A lone tryptophan marked the binding site on the target, a DUF309 domain-containing protein from the Cyanobacteriota/Melainabacteria group. It shared a largely helical surface with acidic, basic and hydrophobic side chains. The binder was a 65-residue minibinder with two helices.

Target sequence: MNEKERMEEFLTGVGQFNRREFFECHETLEHLWTNDRSPERELIQGIIQIAVGYYHYLRSNRVGALKLLTRGLARVKKFQDKTMRLNIRQFALDVESNIHSIETSQVDTFPPITIPIIEVLQD

Starting binder: SVKFTRAQREEMERERERMLPRFVELVAMLERLKAEVAAGPGELKKLAEDLEEHLEMMLEMMKQQ

Modelled complex:
């Protein structure tokens, strides 16, 4: 896979995330991640984990949501803005805010959260 | 509490069907990575640990009712 194809598949996965197609986002990015040996491999896994965290949230799995959002956030926070053309700082802040809302809610309630968009930076 | 509709349960079953062959493939990859880690220096250890974490995630997705 050349770099253009790699970026195209990555942005396909980000688009799926932004449409709340979290299972499909996981599939697309897993395909890319499996053989990726670049430093960005960890960013890709972080996004997969966050997507699966929201997948769990939407299926009322509070424990799974918190586990995967937290693990994915830790991976994503290692990366500077503009890595893979993403606004990483804002995404990390939005995910962190969601984790806090879920953590402070009662166990049998799911607070209304705004699931974030991953902004792709333009030139 | 939230109950899944019939359509949601059918979608989750299709997701499991798509995920299972990929999961089996990744288990085989993990086994090969672990054999290489045991035979040599630990440069592959992180790859194996990250794949193990990913497989755990997939198992949890497949088990959801």
């Amino acid at each position: 896979m050349n770099e253009k194809e790699r970026m195209e598949e990555f942005l396909t996965g980000v688009g799926q995330f932004n449409r709340r197609e979290f299972f499909e986002c996981h599939e697309t990015l897993e395909h890319l991640w499996t053989n990726d040996r670049s430093p960005e491999r960890e960013l890709i896994q972080g996004i997969i984990q966050i997507a699966v965290g929201y997948y769990h949230y939407l299926r009322s799995n509070r424990v799974g949501a918190l586990k995967l959002l937290t693990r994915g956030l830790a991976r994503v926070k290692k990366f500077q803005d503009k890595t893979m053309r993403l606004n990483i700082r804002q995404f990390a802040l939005d995910v962190e805010s969601n984790i806090h809302s879920i953590e402070t809610s009662q166990v049998d309630t799911f607070p209304p959260i705004t699931i974030p968009i991953i902004e792709v930076l333009q030139d | 509490s939230v109950k899944f509709t019939r359509a949601q349960r059918e979608e989750m079953e299709r997701e499991r069907e798509r995920m299972l062959p990929r999961f089996v493939e990744l288990v085989a990859m993990l086994e090969r990575l672990k054999a290489e880690v045991a035979a040599g220096p630990g440069e592959l250890k992180k790859l194996a640990e990250d794949l193990e974490e990913h497989l755990e995630m997939m198992l949890e997705m497949m088990k959801q009712q």

All structures and effects on binding were computed, not measured. Each trial edited the running best, initially the starting binder, and was compared with it.

## Trial 1: L26V/E60I

The binder's Leu26, in the first helix, rested against the target's Glu30, while Glu60, in the second, formed a salt bridge with the target's Lys67. As long as L26V/E60I was included, the binder was predicted to fall far short of the running best. No reliable pose emerged. The edits removed a charge and put two β-branched residues into helices, and either could have been costly.

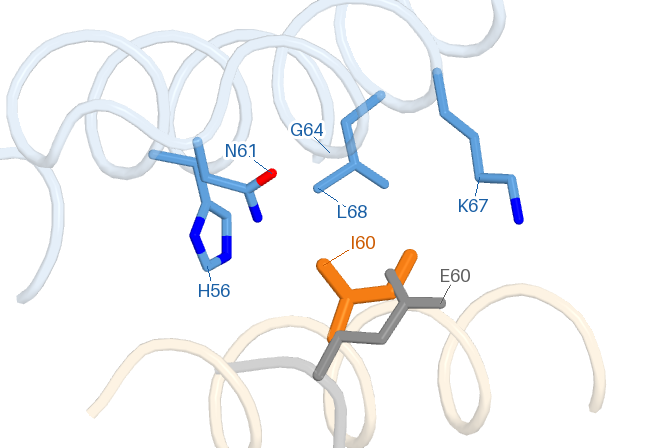
E60I near the target's His56, Lys67 and Leu68, with the old side chain gray, the new one orange and target residues blue. Only one of the repeated predictions is pictured each time, with dashes for its possible hydrogen bonds; the description keeps to bonds found in a majority of the models.

## Trial 2: V2I

Val2, in the binder's N-terminal loop, lay against the target's Ser60. Judged against the running best, the V2I variant's predicted hold was neither firmer nor looser. Isoleucine only grazed the target's Arg59 and Ser60, so its extra carbon apparently found little to do. Valine stayed.

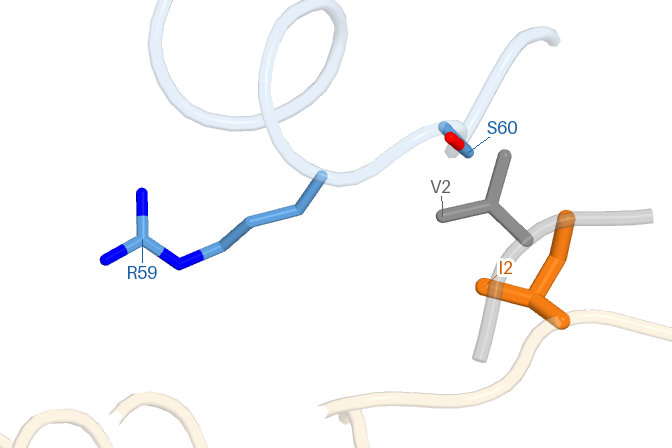
V2I beside the target's Arg59 and Ser60, with the old binder laid onto the new pose.

## Trial 3: L26F/D50N

The binder's Leu26 touched the target's Glu30. Asp50, in the second helix, made a backbone hydrogen bond to the target's Gln45 and a salt bridge with Arg75. Within the binder, L26F/D50N sharply decreased predicted affinity, and the complex could not be modelled with confidence. Asparagine kept aspartate's shape without its charge, plausibly weakening the pairing with Arg75, but the bulkier Phe26 may also have interfered.

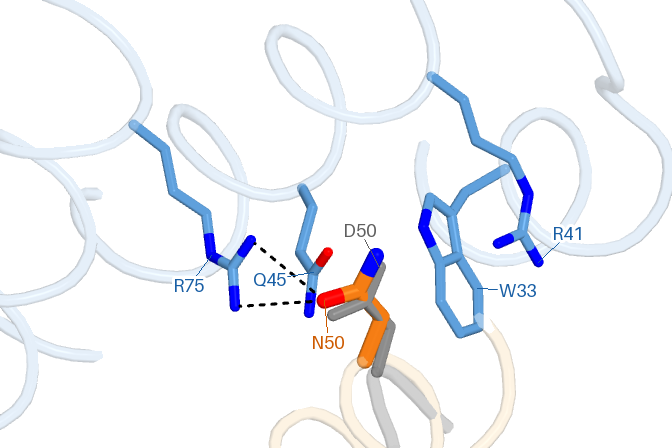
D50N amid the target's Trp33, Arg41, Gln45 and Arg75.

## Trial 4: M58W/Q64H

Met58, in the binder's second helix, brushed the target's His26 and Glu30. Gln64, in its tail, hydrogen-bonded to the target's His56 and leaned on Arg59. The computed effect of M58W/Q64H was a large reduction in target engagement.

Trp58 pressed against and hydrogen-bonded to both His26 and Glu30, while His64 bonded to the backbone of Arg59 and touched the target's Asn61. The binder's Leu47, however, lost contact with the target's Arg37. The large indole may have shifted the helix; additional contacts did not ensure a better design.

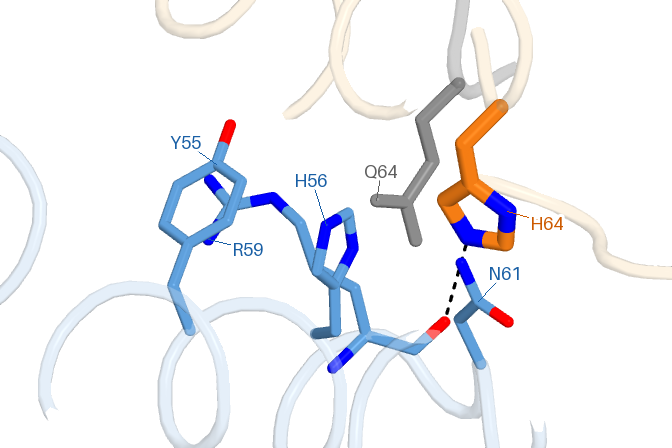
Q64H near the target's Tyr55, His56, Arg59 and Asn61.

## Trial 5: E11H/E15S

This trial examined E11H/E15S in the binder's first helix. Glu11 scarcely reached the target's Arg59, whereas Glu15 formed a salt bridge with it, hydrogen-bonded to Tyr55 and lay against both Tyr55 and Phe23. Predicted binding was diminished by the pair.

His11 found a hydrogen bond to the target's Glu24, but Ser15 retained only the Phe23 contact. Serine probably lacked the reach and charge to tie Tyr55 and Arg59 together.

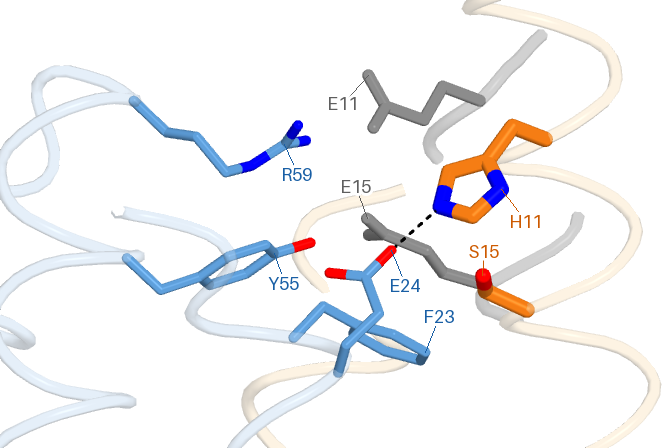
E11H and E15S beside the target's Phe23, Glu24, Tyr55 and Arg59.

## Trial 6: E15R/E60P

The binder's Glu15 and Glu60 paired with the target's Arg59 and Lys67, respectively. With E15R/E60P in place, the target was predicted to be engaged far worse than by the running best. There was no dependable pose to inspect. Arginine would set like charge beside Arg59, and proline would remove a salt bridge and disturb the second helix, so either could have sufficed.

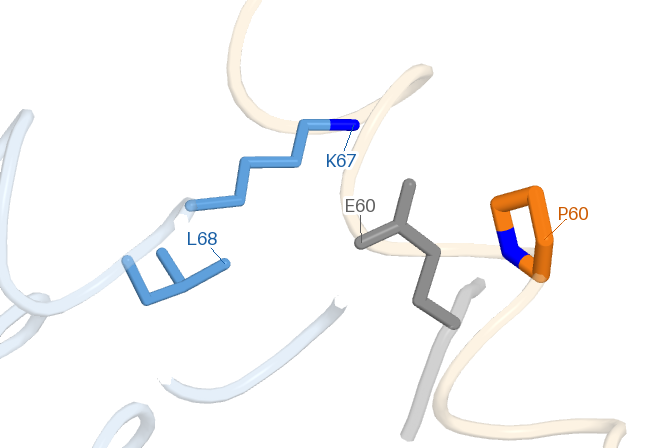
E60P near the target's Lys67 and Leu68, with the variant laid onto the earlier design's pose.

## Trial 7: M57L

Met57, in the binder's second helix, nestled among the target's Ile48, Gln49, Val52 and Leu68. Carrying M57L, the binder was expected to underperform the running best by a wide margin. Leucine kept these neighbours except Ile48. That loss alone hardly explained so large a drop, but hydrophobic character was evidently not enough here.

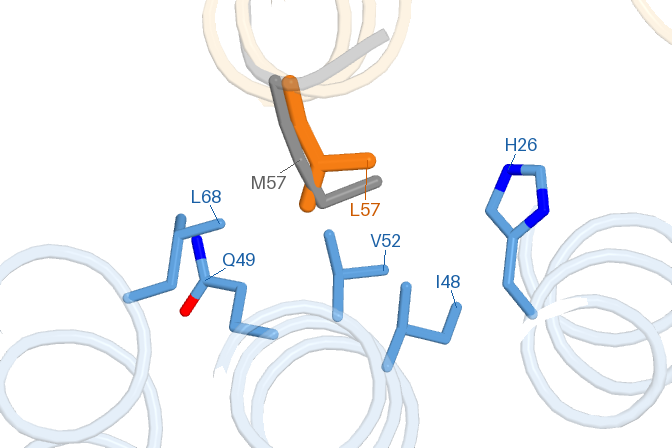
M57L among the target's His26, Ile48, Gln49, Val52 and Leu68.

## Trial 8: L47I/M57D

Leu47, in the binder's second helix, lay against the target's Arg37 and Arg41, while Met57 occupied the patch around Ile48 and Leu68. Judged against the running best, the L47I/M57D variant's modelled hold was firmer, and both edits were carried forward.

Ile47 touched the same arginines. Asp57 gave up Ile48 and Val52 but kept Leu68, hydrogen-bonded to the target's Gln49 and formed a salt bridge with Arg71. The binder's Glu56 meanwhile lost its bridges to Lys67 and Arg71. A short acid may have suited the polar rim of this patch, although neither edit was tested alone.

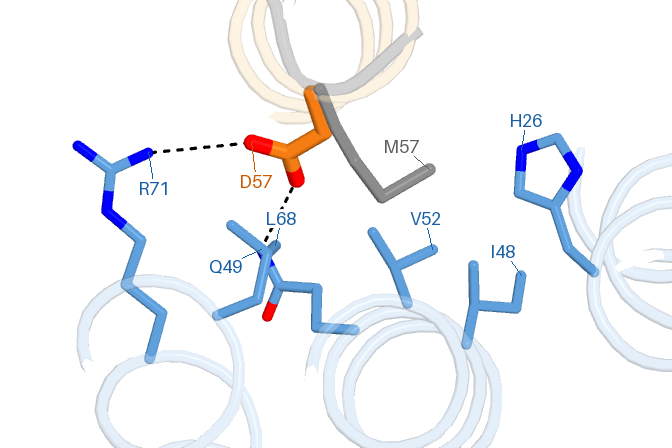
M57D among the target's His26, Ile48, Gln49, Val52, Leu68 and Arg71.

## Trial 9: D57E/E60A

The binder's new Asp57 engaged the target's Gln49, Leu68 and Arg71, while Glu60 now only skimmed His56 and Lys67. The D57E/E60A change greatly decreased computed affinity, leaving the pose uncertain. Glutamate preserved the charge at 57, so its extra length may have misplaced the carboxylate. Removing the acid near Lys67 could also have mattered.

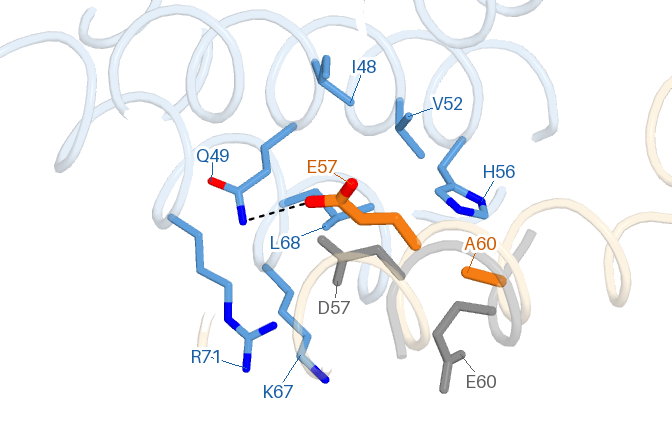
D57E and E60A near the target's Gln49, His56, Lys67, Leu68 and Arg71.

## Trial 10: E15A/D50Y

The binder's Glu15 held the target's Tyr55 and Arg59, and Asp50 held Gln45 and Arg75. Under E15A/D50Y, predicted target engagement fell steeply relative to the running best. No convincing arrangement was found. Each helix had lost an acid facing an arginine, and tyrosine added bulk, but these likely costs could not be separated.

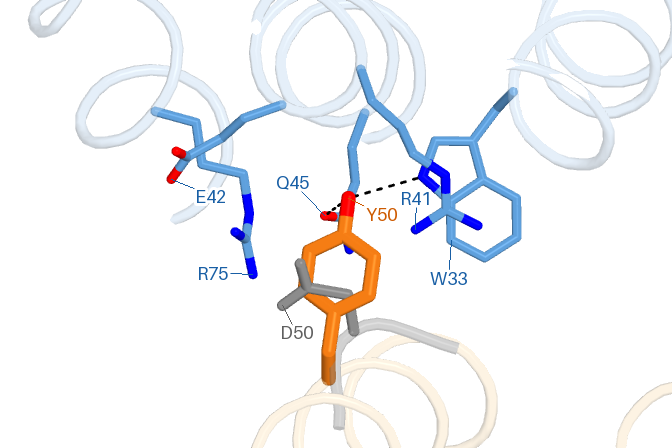
D50Y amid the target's Trp33, Arg41, Glu42, Gln45 and Arg75.

## Trial 11: E15S/L51F

Here E15S was paired with L51F. The binder's Glu15 contacted the target's Phe23, Tyr55 and Arg59, and Leu51, in the second helix, rested on the target's tryptophan, Trp33. Modelled binding was greatly diminished.

Ser15 again kept only Phe23, while Phe51 touched Trp33 and also the target's Thr34. The repeated loss with serine pointed to the value of Glu15, though crowding by phenylalanine may have contributed.

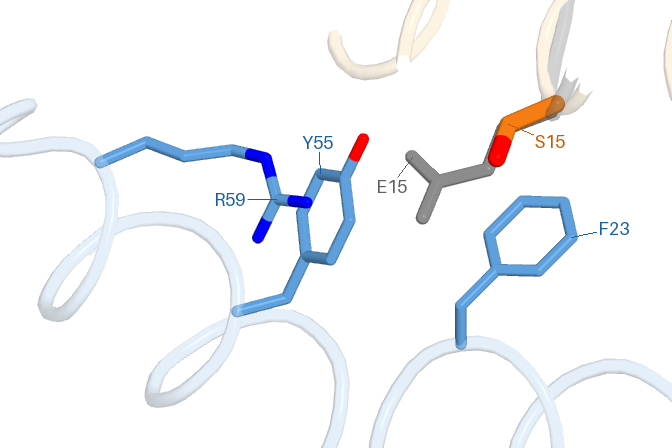
E15S beside the target's Phe23, Tyr55 and Arg59.

## Trial 12: G42P

Gly42, near the start of the binder's second helix, had no lasting contact with the target. With G42P in place, the target was predicted to be engaged better than by the running best, and the edit was kept.

Proline made no lasting contact either. However, the binder's Lys46 gained a salt bridge with the target's Glu42, and Glu60 settled against Lys67, while Met58 eased away from His26. Proline restricts the backbone and is often welcome where a helix begins, so it may have helped position the helix.

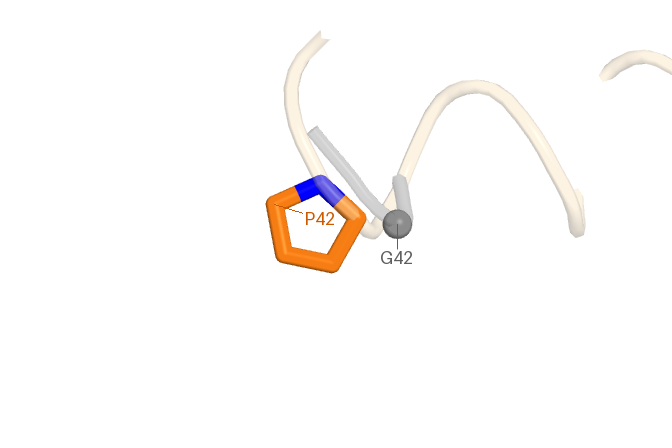
G42P, with no target residue close enough to be drawn.

## Trial 13: V2S/Q64S

The binder's Val2 touched the target's Ser60. Gln64 hydrogen-bonded to the target's His56 and the backbone of Arg59, and lay against Arg59 and Asn61. With V2S/Q64S included, the binder was expected to track the running best closely, and the edits were not adopted. Ser2 made no persistent contact and Ser64 merely brushed His56 and Asn61, suggesting that these terminal side chains contributed little.

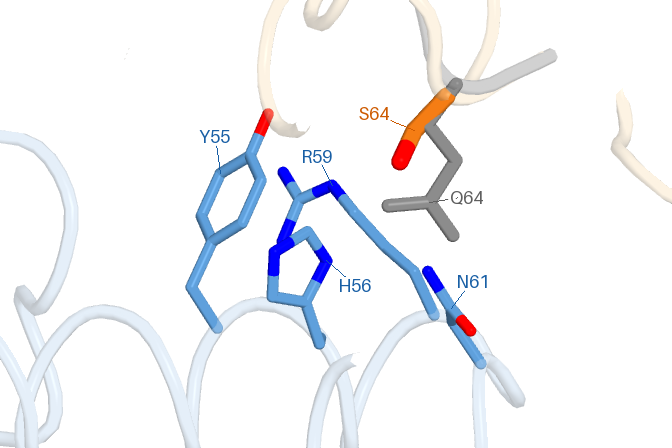
Q64S near the target's Tyr55, His56, Arg59 and Asn61.

## Trial 14: E53L

Glu53, in the binder's second helix, hydrogen-bonded to the target's Gln49 and formed a salt bridge with Arg75. Against the running best, the E53L variant's predicted hold was much looser. Its placement on the target was unresolved. Leucine could supply neither interaction, and this single edit gave the clearest evidence that the basic patch favored an acidic partner.

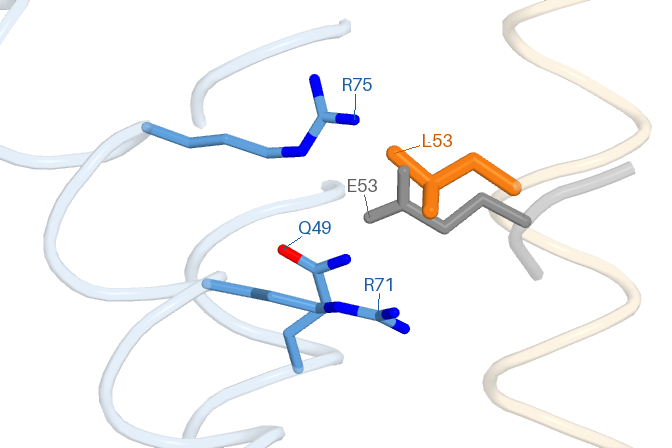
E53L beside the target's Gln49, Arg71 and Arg75.

## Trial 15: D50H/E53T

The binder's Asp50 and Glu53 shared the target's Arg75 and hydrogen-bonded to Gln45 and Gln49, respectively. The D50H/E53T change markedly decreased computed affinity, and no trustworthy pose resulted. Both replacements were polar but neither was acidic, which suggested that polarity alone could not satisfy Arg75.

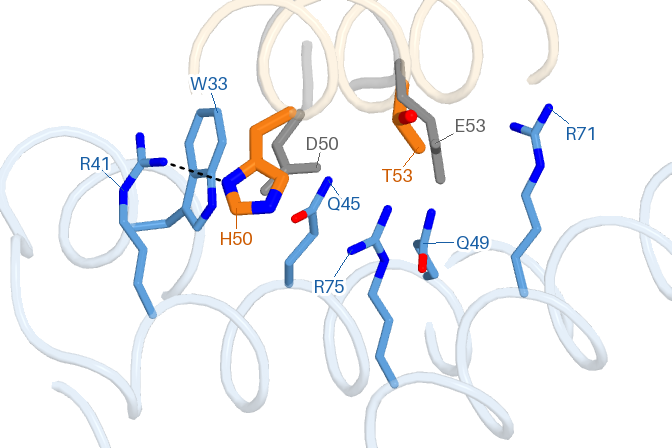
D50H and E53T near the target's Trp33, Gln45, Gln49, Arg71 and Arg75.

## Trial 16: V2P

The binder's Val2 still rested on the target's Ser60. The predicted effect of V2P was a large reduction in target engagement. Proline made no lasting contact, and the binder's Glu15 lost its hold on the target's Tyr55 and Arg59. Because serine had shed the Ser60 contact without apparent cost, the likelier cause was a backbone change transmitted to the first helix.

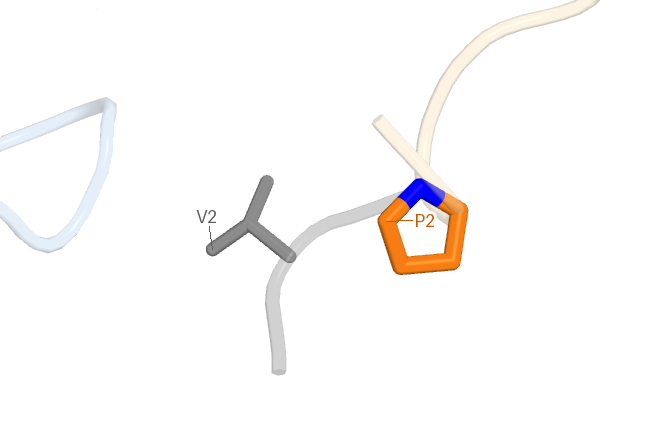
V2P, with the old binder laid onto the new pose and no target residue close enough to be drawn.

## The final design

The overall best came from trial 12 and carried G42P/L47I/M57D. It had a confidently modelled interface and was predicted to bind far better than the starting binder.

Final binder: SVKFTRAQREEMERERERMLPRFVELVAMLERLKAEVAAGPPELKKIAEDLEEHLEDMLEMMKQQ

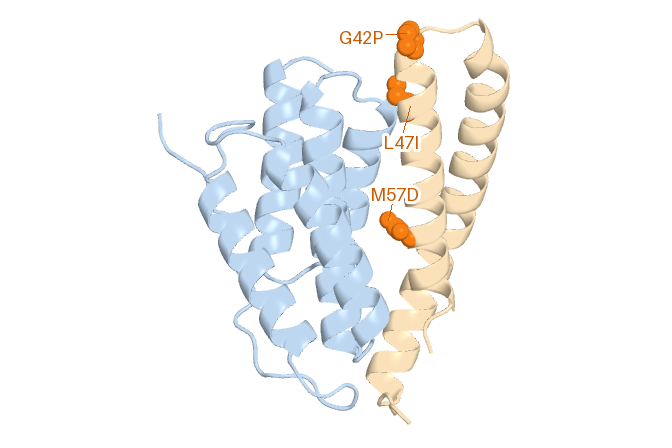
The final complex, with the target pale blue, the binder pale orange and the side chains that differ from the start as orange spheres.

## What this target wanted

The predictions favored acids facing the target's basic residues: the binder's Glu15 at Tyr55 and Arg59, Asp50 and Glu53 at Arg75, a short Asp57 at Gln49 and Arg71, and Glu60 at Lys67. Only Glu53 was tested alone, so the others rested on paired edits. They also favored proline at binder position 42, away from the interface.

The binder's Leu51 and His54 covered the target's Trp33, Met61 lay among Phe23, His26, Val52 and Tyr55, and Arg18 and Arg22 paired with Glu27 and Glu30. Of these, only Leu51 was edited. The side chains at binder positions 2 and 64 appeared more forgiving.

The predictions disfavored removing the key acids, leucine or possibly glutamate at binder position 57, and proline at 2 or within the second helix at 60. Larger aromatics at 26, 50, 51 and 58 also warranted caution, though each was tried only alongside another edit.